# Side-chain replacements in a nanobody modelled against a bacterial DUF2344 protein

The target was a bacterial DUF2344 domain-containing protein, possibly a single domain of it. The site comprised β-strand residues, adjoining loops and a small helical patch.

Target sequence: MGQVKYTYRFDFAKGGPSIYISHLDLLRLLGRAARRAELPVVLTEGFHPRMKIKLFRAVKLGVEADCETGEIVLKERRNENDIRKSWQKELPAGIVIQRLTFIP

Starting nanobody (VHH) binder: QVKLQQSGGGLVQPGGSLRLSCAASESITAFNTMGWYRQAPGNQRELVATIDIFGRTKYADSVKGRFTISRDNAKNTVYLQMNNLEPGDTAVYYCNLGRYVGGKVVGEYWGQGTQVTVSS

The predicted pose of the binder on its target:
């Protein structure tokens, strides 16, 4: 599959009303929000494809995190601020996408 | 380079109200601390109010119940609503956006200052 992929690094915070979200629940929530935002996320290969969203480290249940980083991979180049705004619109109050940067 | 443009100050009678605005040149969601400080002549700059990335606010005791900090992420703007103003509120007000990680400053920006004068 010779699909072109566009990798974006994002900074995010978890806390406030969302302080009790586990790492796996956060990944599911980010993916569902990306789908609702109609972001063209690349899917992993295999029998049960998942959205290509990763967090660089596990967030802890019950602990605020305000300097975390992840990556999301899209099938199409999109404006960074447009990605951030549309994704944020579908996220709960305690999950904040702080900035997003295209990685060439 | 983040630029902060302030507006909304002026001369007001005791008991009056003003709203200060601080418009950022880029998204304010990148900052985990947003706030207002003030400095009267001959005094040190003092904290007035803060709002964090999750919307939690803190106020100086002298302004609690009279001032309200808020933000509009879509407009990249932070506000200070000042009600029931007193002569002691006379000062230059500065907005501040910062990013602090583990207690260290990793980014901090100040507005140009806005004069607020409360006198009869």
């Amino acid at each position: 599959m010779g699909q072109v992929k566009y990798t974006y690094r994002f900074d995010f915070a978890k806390g406030g009303p969302s302080i009790y979200i586990s790492h796996l629940d956060l990944l599911r929530l980010l993916g569902r929000a990306a789908r609702r935002a109609e972001l063209p996320v690349v899917l992993t290969e295999g029998f049960h494809p998942r959205m290509k969203i990763k967090l660089f480290r596990a967030v802890k249940l019950g602990v605020e995190a305000d300097c975390e980083t992840g990556e999301i991979v899209l099938k199409e180049r999109r404006n960074e601020n447009d990605i951030r705004k549309s994704w944020q619109k579908e996220l709960p109050a305690g999950i904040v996408i702080q900035r997003l940067t295209f990685i060439p | 380079q983040v630029k902060l443009q302030q507006s909304g100050g002026g001369l007001v009678q005791p008991g009056g109200s003003l709203r200060l605005s601080c418009a950022a040149s880029e998204s304010i969601t990148a900052f985990n601390t947003m706030g207002w400080y003030r400095q009267a002549p001959g005094n040190q700059r003092e904290l007035v109010a803060t709002i964090d990335i999750f919307g939690r606010t803190k106020y100086a005791d002298s302004v609690k119940g009279r001032f309200t900090i808020s933000r509009d992420n879509a407009k990249n703007t932070v506000y200070l609503q000042m009600n029931n103003l007193e002569p002691g509120d006379t000062a230059v007000y500065y907005c501040n956006l910062g990013r602090y990680v583990g207690g260290k400053v990793v980014g901090e920006y100040w507005g140009q200052g806005t004069q607020v004068t409360v006198s009869s």

Residues were numbered sequentially along each chain, not by an antibody scheme. All structures and binding changes came from computational prediction and scoring, not from experiment. At each step, a script altered the template, meaning the best design so far.

## Step 1: G107E

Binder Gly107, in CDR3, had no consistent target contact. Its replacement with glutamate gave a predicted gain and was carried forward. Glu107 formed a salt bridge with target Arg99, suggesting a benefit from placing an acid beside this basic strand residue.

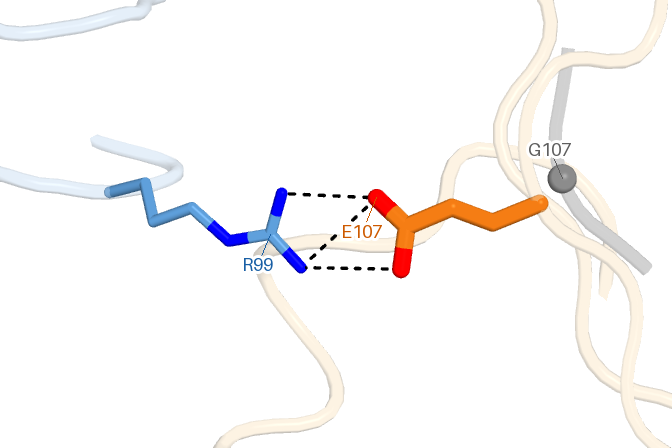
G107E beside target Arg99, with the old side chain in gray, the new one in orange and target residues in blue. In every panel, a dashed line is a polar contact in that particular model; some don't hold up in repeat predictions, and the text doesn't count them.

## Step 2: E107W

Tryptophan replaced binder Glu107, the partner of target Arg99. The variant was far inferior by the score and was discarded. It could not be placed reliably on the target, probably because a bulky, neutral indole had supplanted the pairing charge.

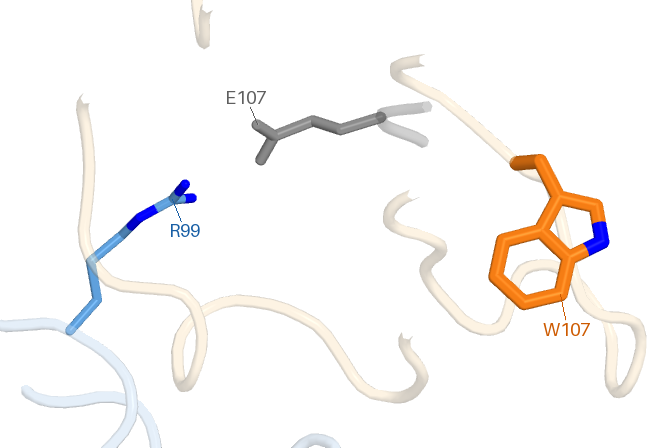
E107W overlaid on the template's pose, with target Arg99.

## Step 3: F54L

Binder Phe54, in CDR2, lay against target Ala13, Lys14, Gly15, Gly16, Glu64 and Gly94. Leucine caused a large predicted loss, so phenylalanine stayed. No dependable binding geometry emerged; a flat ring may cover this glycine-rich surface better than a smaller, branched chain.

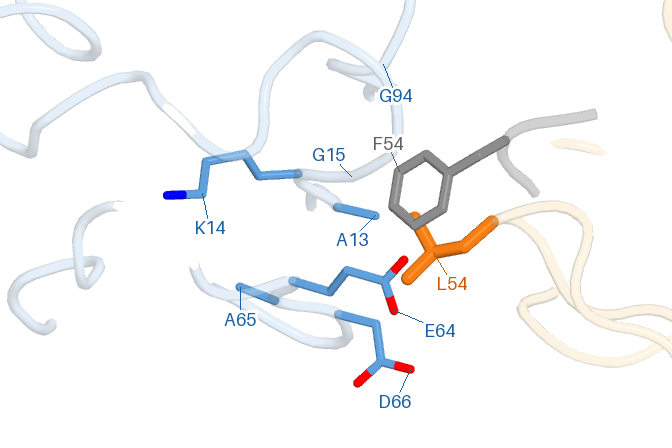
F54L among target Ala13, Lys14, Gly15, Glu64 and Gly94.

## Step 4: I53R

Binder Ile53, also in CDR2, touched target Ala13, Val96 and Gln98. Arginine was predicted to destabilize the complex severely and was rejected. The binder's placement became uncertain, plausibly because a long, charged chain suited this largely nonpolar patch poorly.

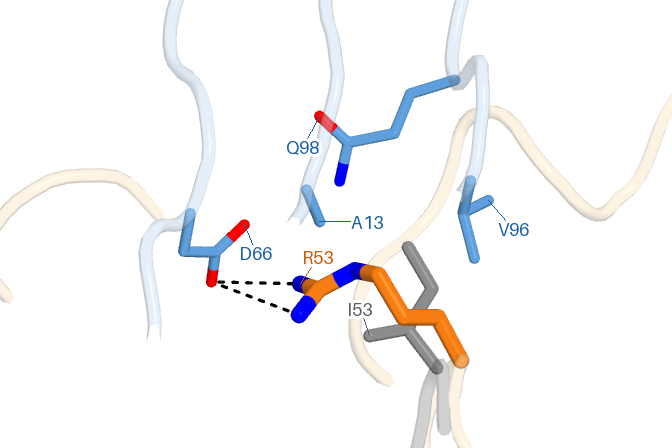
I53R with target Ala13, Asp66, Val96 and Gln98.

## Step 5: T29Y, F54Q and R99H

Binder Thr29, in CDR1, hydrogen-bonded to target Arg84 and the Gln98 backbone, while binder Phe54 covered the glycine-rich patch. Binder Arg99, in CDR3, formed a salt bridge with target Asp11, close to the target's own Arg99. Replacing all three produced a large predicted loss, and the template was kept. No convincing complex was obtained, and the effects of lost hydrogen bonds, packing and charge could not be separated.

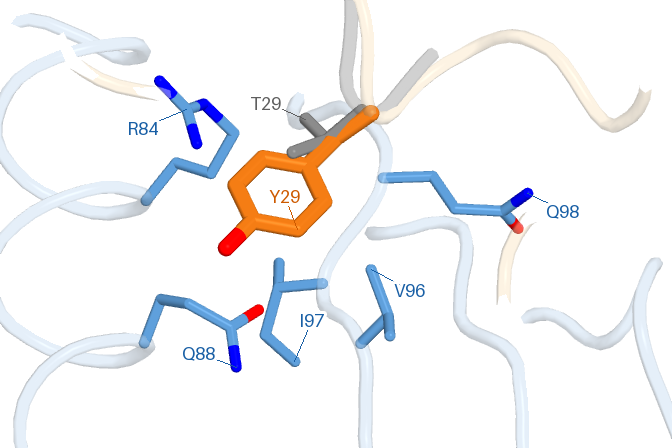
T29Y overlaid on the template's pose, with target Arg84, Gln88, Val96, Ile97 and Gln98.

## Step 6: I53Y

Tyrosine replaced binder Ile53, which rested on target Ala13, Val96 and Gln98. The result was far inferior by the score and was dropped. Its orientation was unresolved, as with arginine, suggesting limited room for large side chains.

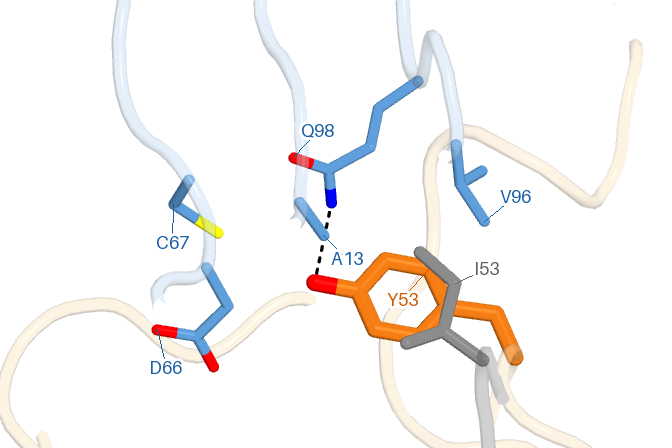
I53Y near target Ala13, Asp66, Cys67, Val96 and Gln98.

## Step 7: T29W

Binder Thr29, hydrogen-bonded to target Arg84 and the Gln98 backbone, became tryptophan. A predicted loss left the template unchanged. Trp29 lay against target Arg84, Val96 and Gln98, but both hydrogen bonds disappeared, along with one from binder Ser27 to target Arg84. The added packing apparently did not compensate.

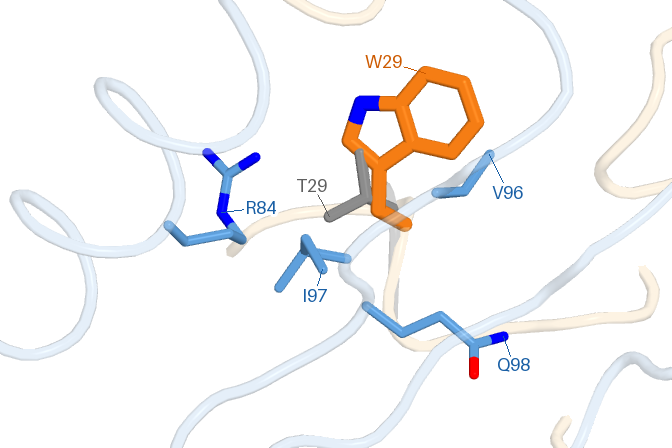
T29W with target Arg84, Val96, Ile97 and Gln98.

## Step 8: T29D, G98H and Y100T

Binder Thr29, bonded to target Arg84 and Gln98, was replaced together with two CDR3 residues: Gly98, which had no regular contact, and Tyr100, which grazed target Cys67. The combination gave a large predicted gain and became the template.

Binder Asp29 formed a salt bridge with target Arg84, whereas binder His98 found no steady partner. Target Asp66 gained hydrogen bonds with binder Thr100, with the backbones of binder Gly102 and Gly103, and, through its own backbone, with binder Asn32. Binder Phe54 lost contact with target Glu64. Charge pairing and closer seating of CDR3 may both have helped, but no replacement could be credited individually.

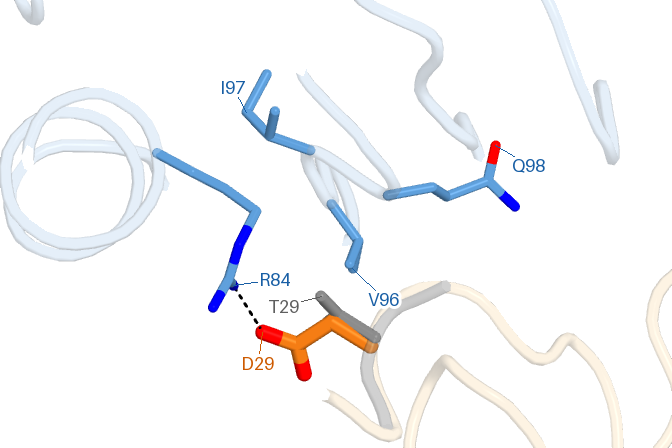
T29D with target Arg84, Val96, Ile97 and Gln98.

## Step 9: A30H

Binder Ala30, in CDR1, sat against target Gln98 and Arg99. Histidine was predicted to destabilize the complex and was not retained. It kept both contacts and hydrogen-bonded to target Arg99, while binder Asp29 gained packing against target Arg84. These contacts did not explain the loss, although crowding was possible.

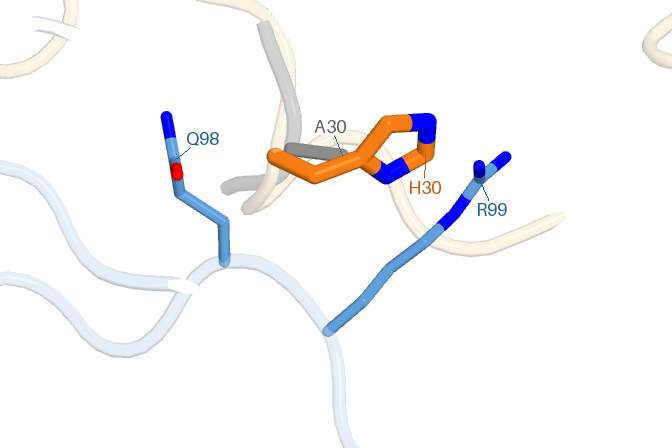
A30H beside target Gln98 and Arg99.

## Step 10: S27L, F54W and E107D

Binder Ser27 brushed target Arg84, binder Phe54 covered target Ala13, Lys14, Gly15, Gly94 and Val96, and binder Glu107 paired with target Arg99. By the score, the triple replacement was far inferior, and it was discarded. No reliable interface remained to inspect. The larger ring, the shorter acid or the new leucine could each have contributed.

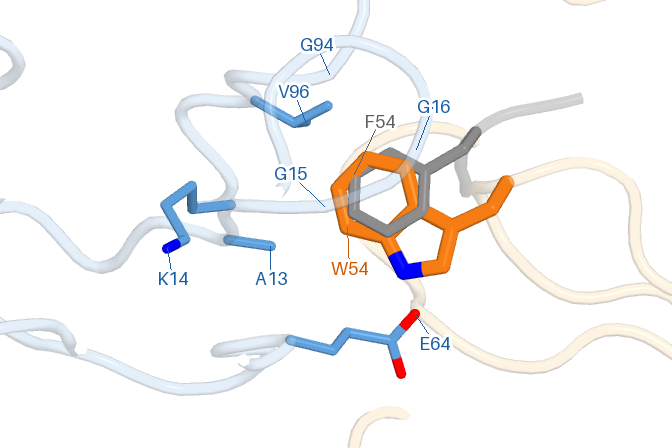
F54W among target Ala13, Lys14, Gly15, Gly94 and Val96.

## Step 11: I53L, F54Y and T100V

Binder Ile53 and Phe54 shared the surface around target Ala13 and Val96, and binder Thr100 hydrogen-bonded to target Asp66. Three conservative replacements together caused a large predicted loss, so the template stood. The binding mode was uncertain. Valine lacks threonine's hydroxyl, and either CDR2 replacement might also have disturbed packing.

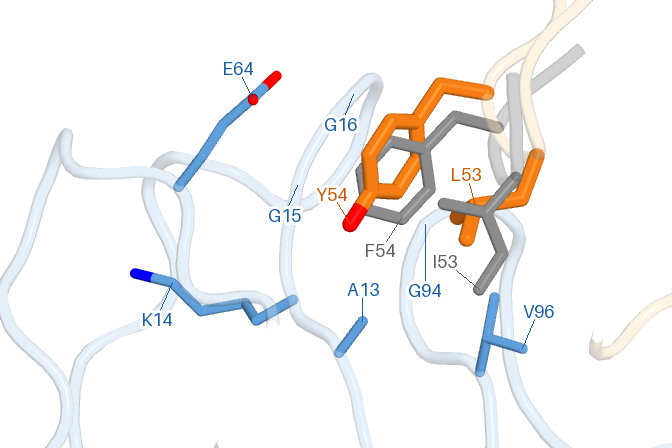
F54Y and I53L with target Ala13, Lys14, Gly15, Gly94 and Val96.

## Step 12: F54K

Lysine replaced binder Phe54 over the target's glycine-rich patch. It was predicted to destabilize the complex greatly and was rejected. As with leucine, no trustworthy arrangement was found, consistent with a need for the ring's broad, nonpolar face.

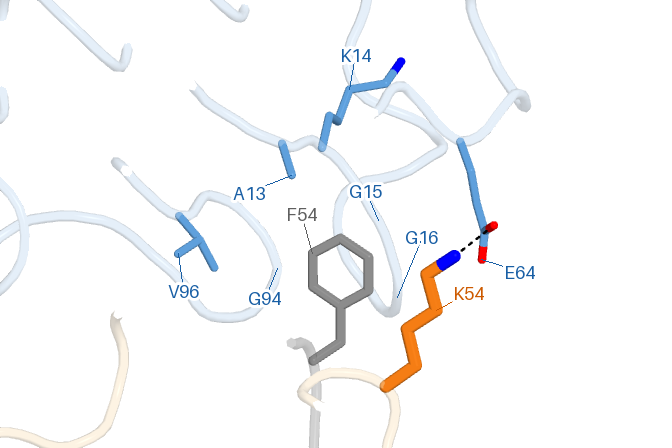
F54K among target Ala13, Lys14, Gly15, Glu64 and Gly94.

## Step 13: R99L

Binder Arg99 paired with target Asp11 but also lay near the like-charged target Arg99. Leucine brought a large predicted loss, and arginine was kept. The variant had no well-defined position on the target, suggesting that the salt bridge had outweighed any repulsion.

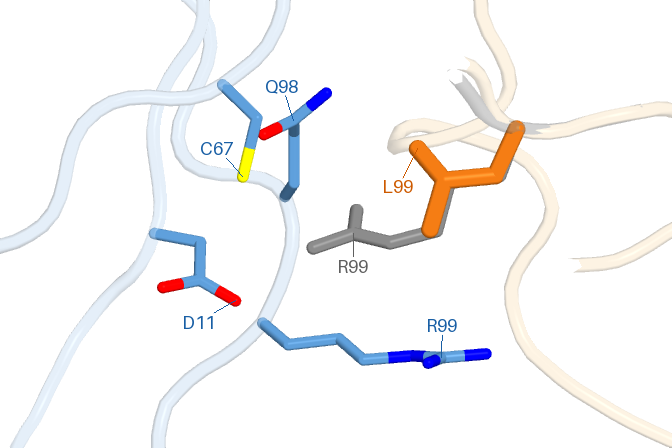
R99L overlaid on the template's pose, with target Asp11, Cys67, Gln98 and Arg99.

## Step 14: S27Q, R99Y and E107W

Binder Ser27 lightly touched target Arg84, while binder Arg99 and Glu107 paired with target Asp11 and Arg99, respectively. The combined variant was far inferior by the score and was set aside. It could not be positioned with confidence. Removal of both salt bridges was a likely cause, given steps 2 and 13.

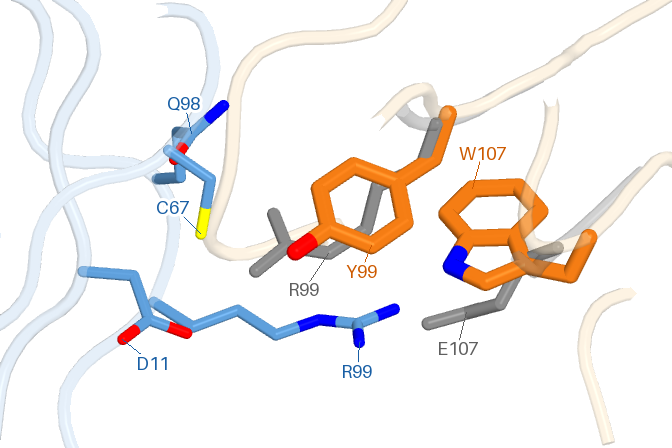
R99Y and E107W overlaid on the template's pose, with target Asp11, Cys67, Gln98 and Arg99.

## Step 15: A30M

Methionine replaced binder Ala30, which adjoined target Gln98 and Arg99. The predicted loss was large, and alanine stayed. Met30 touched target Arg84, Gln98 and Arg99 and made a backbone hydrogen bond to Gln98.

Elsewhere, binder Asn32 and Arg99 gained contacts with target Gln98, and binder Phe54 regained target Glu64. However, binder Ile53, Phe54 and Thr100 lost their respective interactions with target Ala13, Val96 and Asp66. The extra bulk probably shifted the binder out of a better fit.

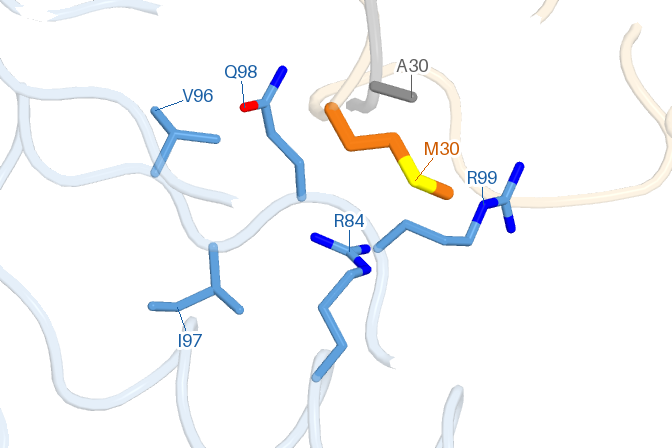
A30M with target Arg84, Val96, Ile97, Gln98 and Arg99.

## Step 16: I53L

Binder Ile53, in contact with target Ala13, Val96 and Gln98, became its isomer leucine. This was inferior by the score and was not adopted. Leu53 no longer reached target Gln98, although binder Asp29 gained contact with target Val96, so shape seemed to matter beyond hydrophobicity. The larger loss in step 11 implied an additional cost there from F54Y, T100V or both.

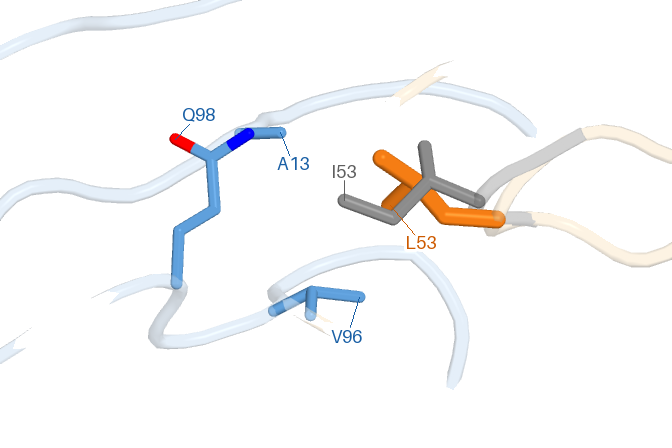
I53L with target Ala13, Val96 and Gln98.

## Step 17: I28L

Binder Ile28, in CDR1, had no persistent target contact. Leucine was predicted to stabilize the complex and entered the template. It likewise had no steady partner, but neighbouring Asp29 now leaned against target Val96. That contact also appeared in step 16, so it did not by itself explain the gain; a subtle adjustment of CDR1 was possible.

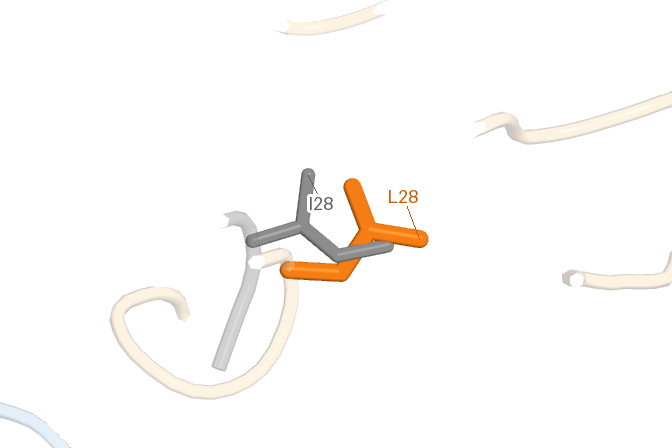
I28L, with no target residue near enough to be drawn.

## The resulting design

The best design carried I28L, T29D, G98H, Y100T and G107E. It was far superior to the starting nanobody by the score, and its interface was predicted with confidence.

Final sequence: QVKLQQSGGGLVQPGGSLRLSCAASESLDAFNTMGWYRQAPGNQRELVATIDIFGRTKYADSVKGRFTISRDNAKNTVYLQMNNLEPGDTAVYYCNLHRTVGGKVVEEYWGQGTQVTVSS

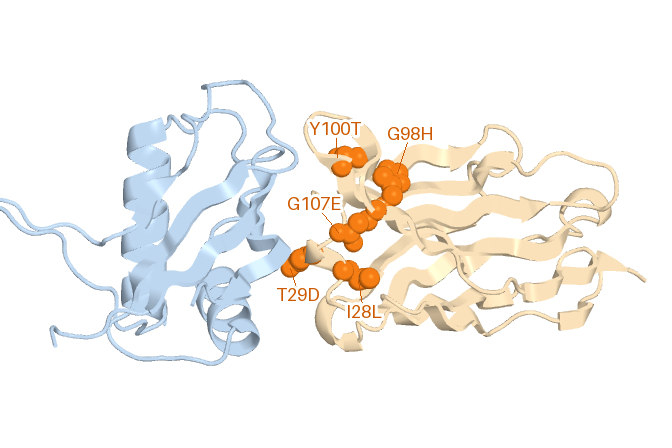
The whole final complex, with the target in pale blue, the binder in pale orange and side chains differing from the start as orange spheres.

## What the predictions favored

In CDR2, the predictions favored a closely fitted nonpolar pair: β-branched Ile53 against target Ala13, Val96 and Gln98, and the Phe54 ring across the target's glycine-rich patch.

Complementary charges accompanied this pair. Binder Arg99 met target Asp11, and binder Glu107 met target Arg99. Binder Glu26 and Arg56 also formed salt bridges, with target Arg99 and Glu64 respectively, but were never varied.

The largest predicted gain combined an acid at binder position 29, histidine at 98 and a small hydroxyl side chain at 100, and brought a hydrogen-bond network around target Asp66. That network persisted in the final model, where target Arg84 was engaged by binder Ser27, and binder Asp29 rested on target Val96.

The predictions argued against bulky residues at binder positions 29, 30, 53 and 107, against replacing Phe54 or even reshaping Ile53, and against removing either CDR3 salt bridge. Extra contacts from a larger side chain did not by themselves improve predicted binding.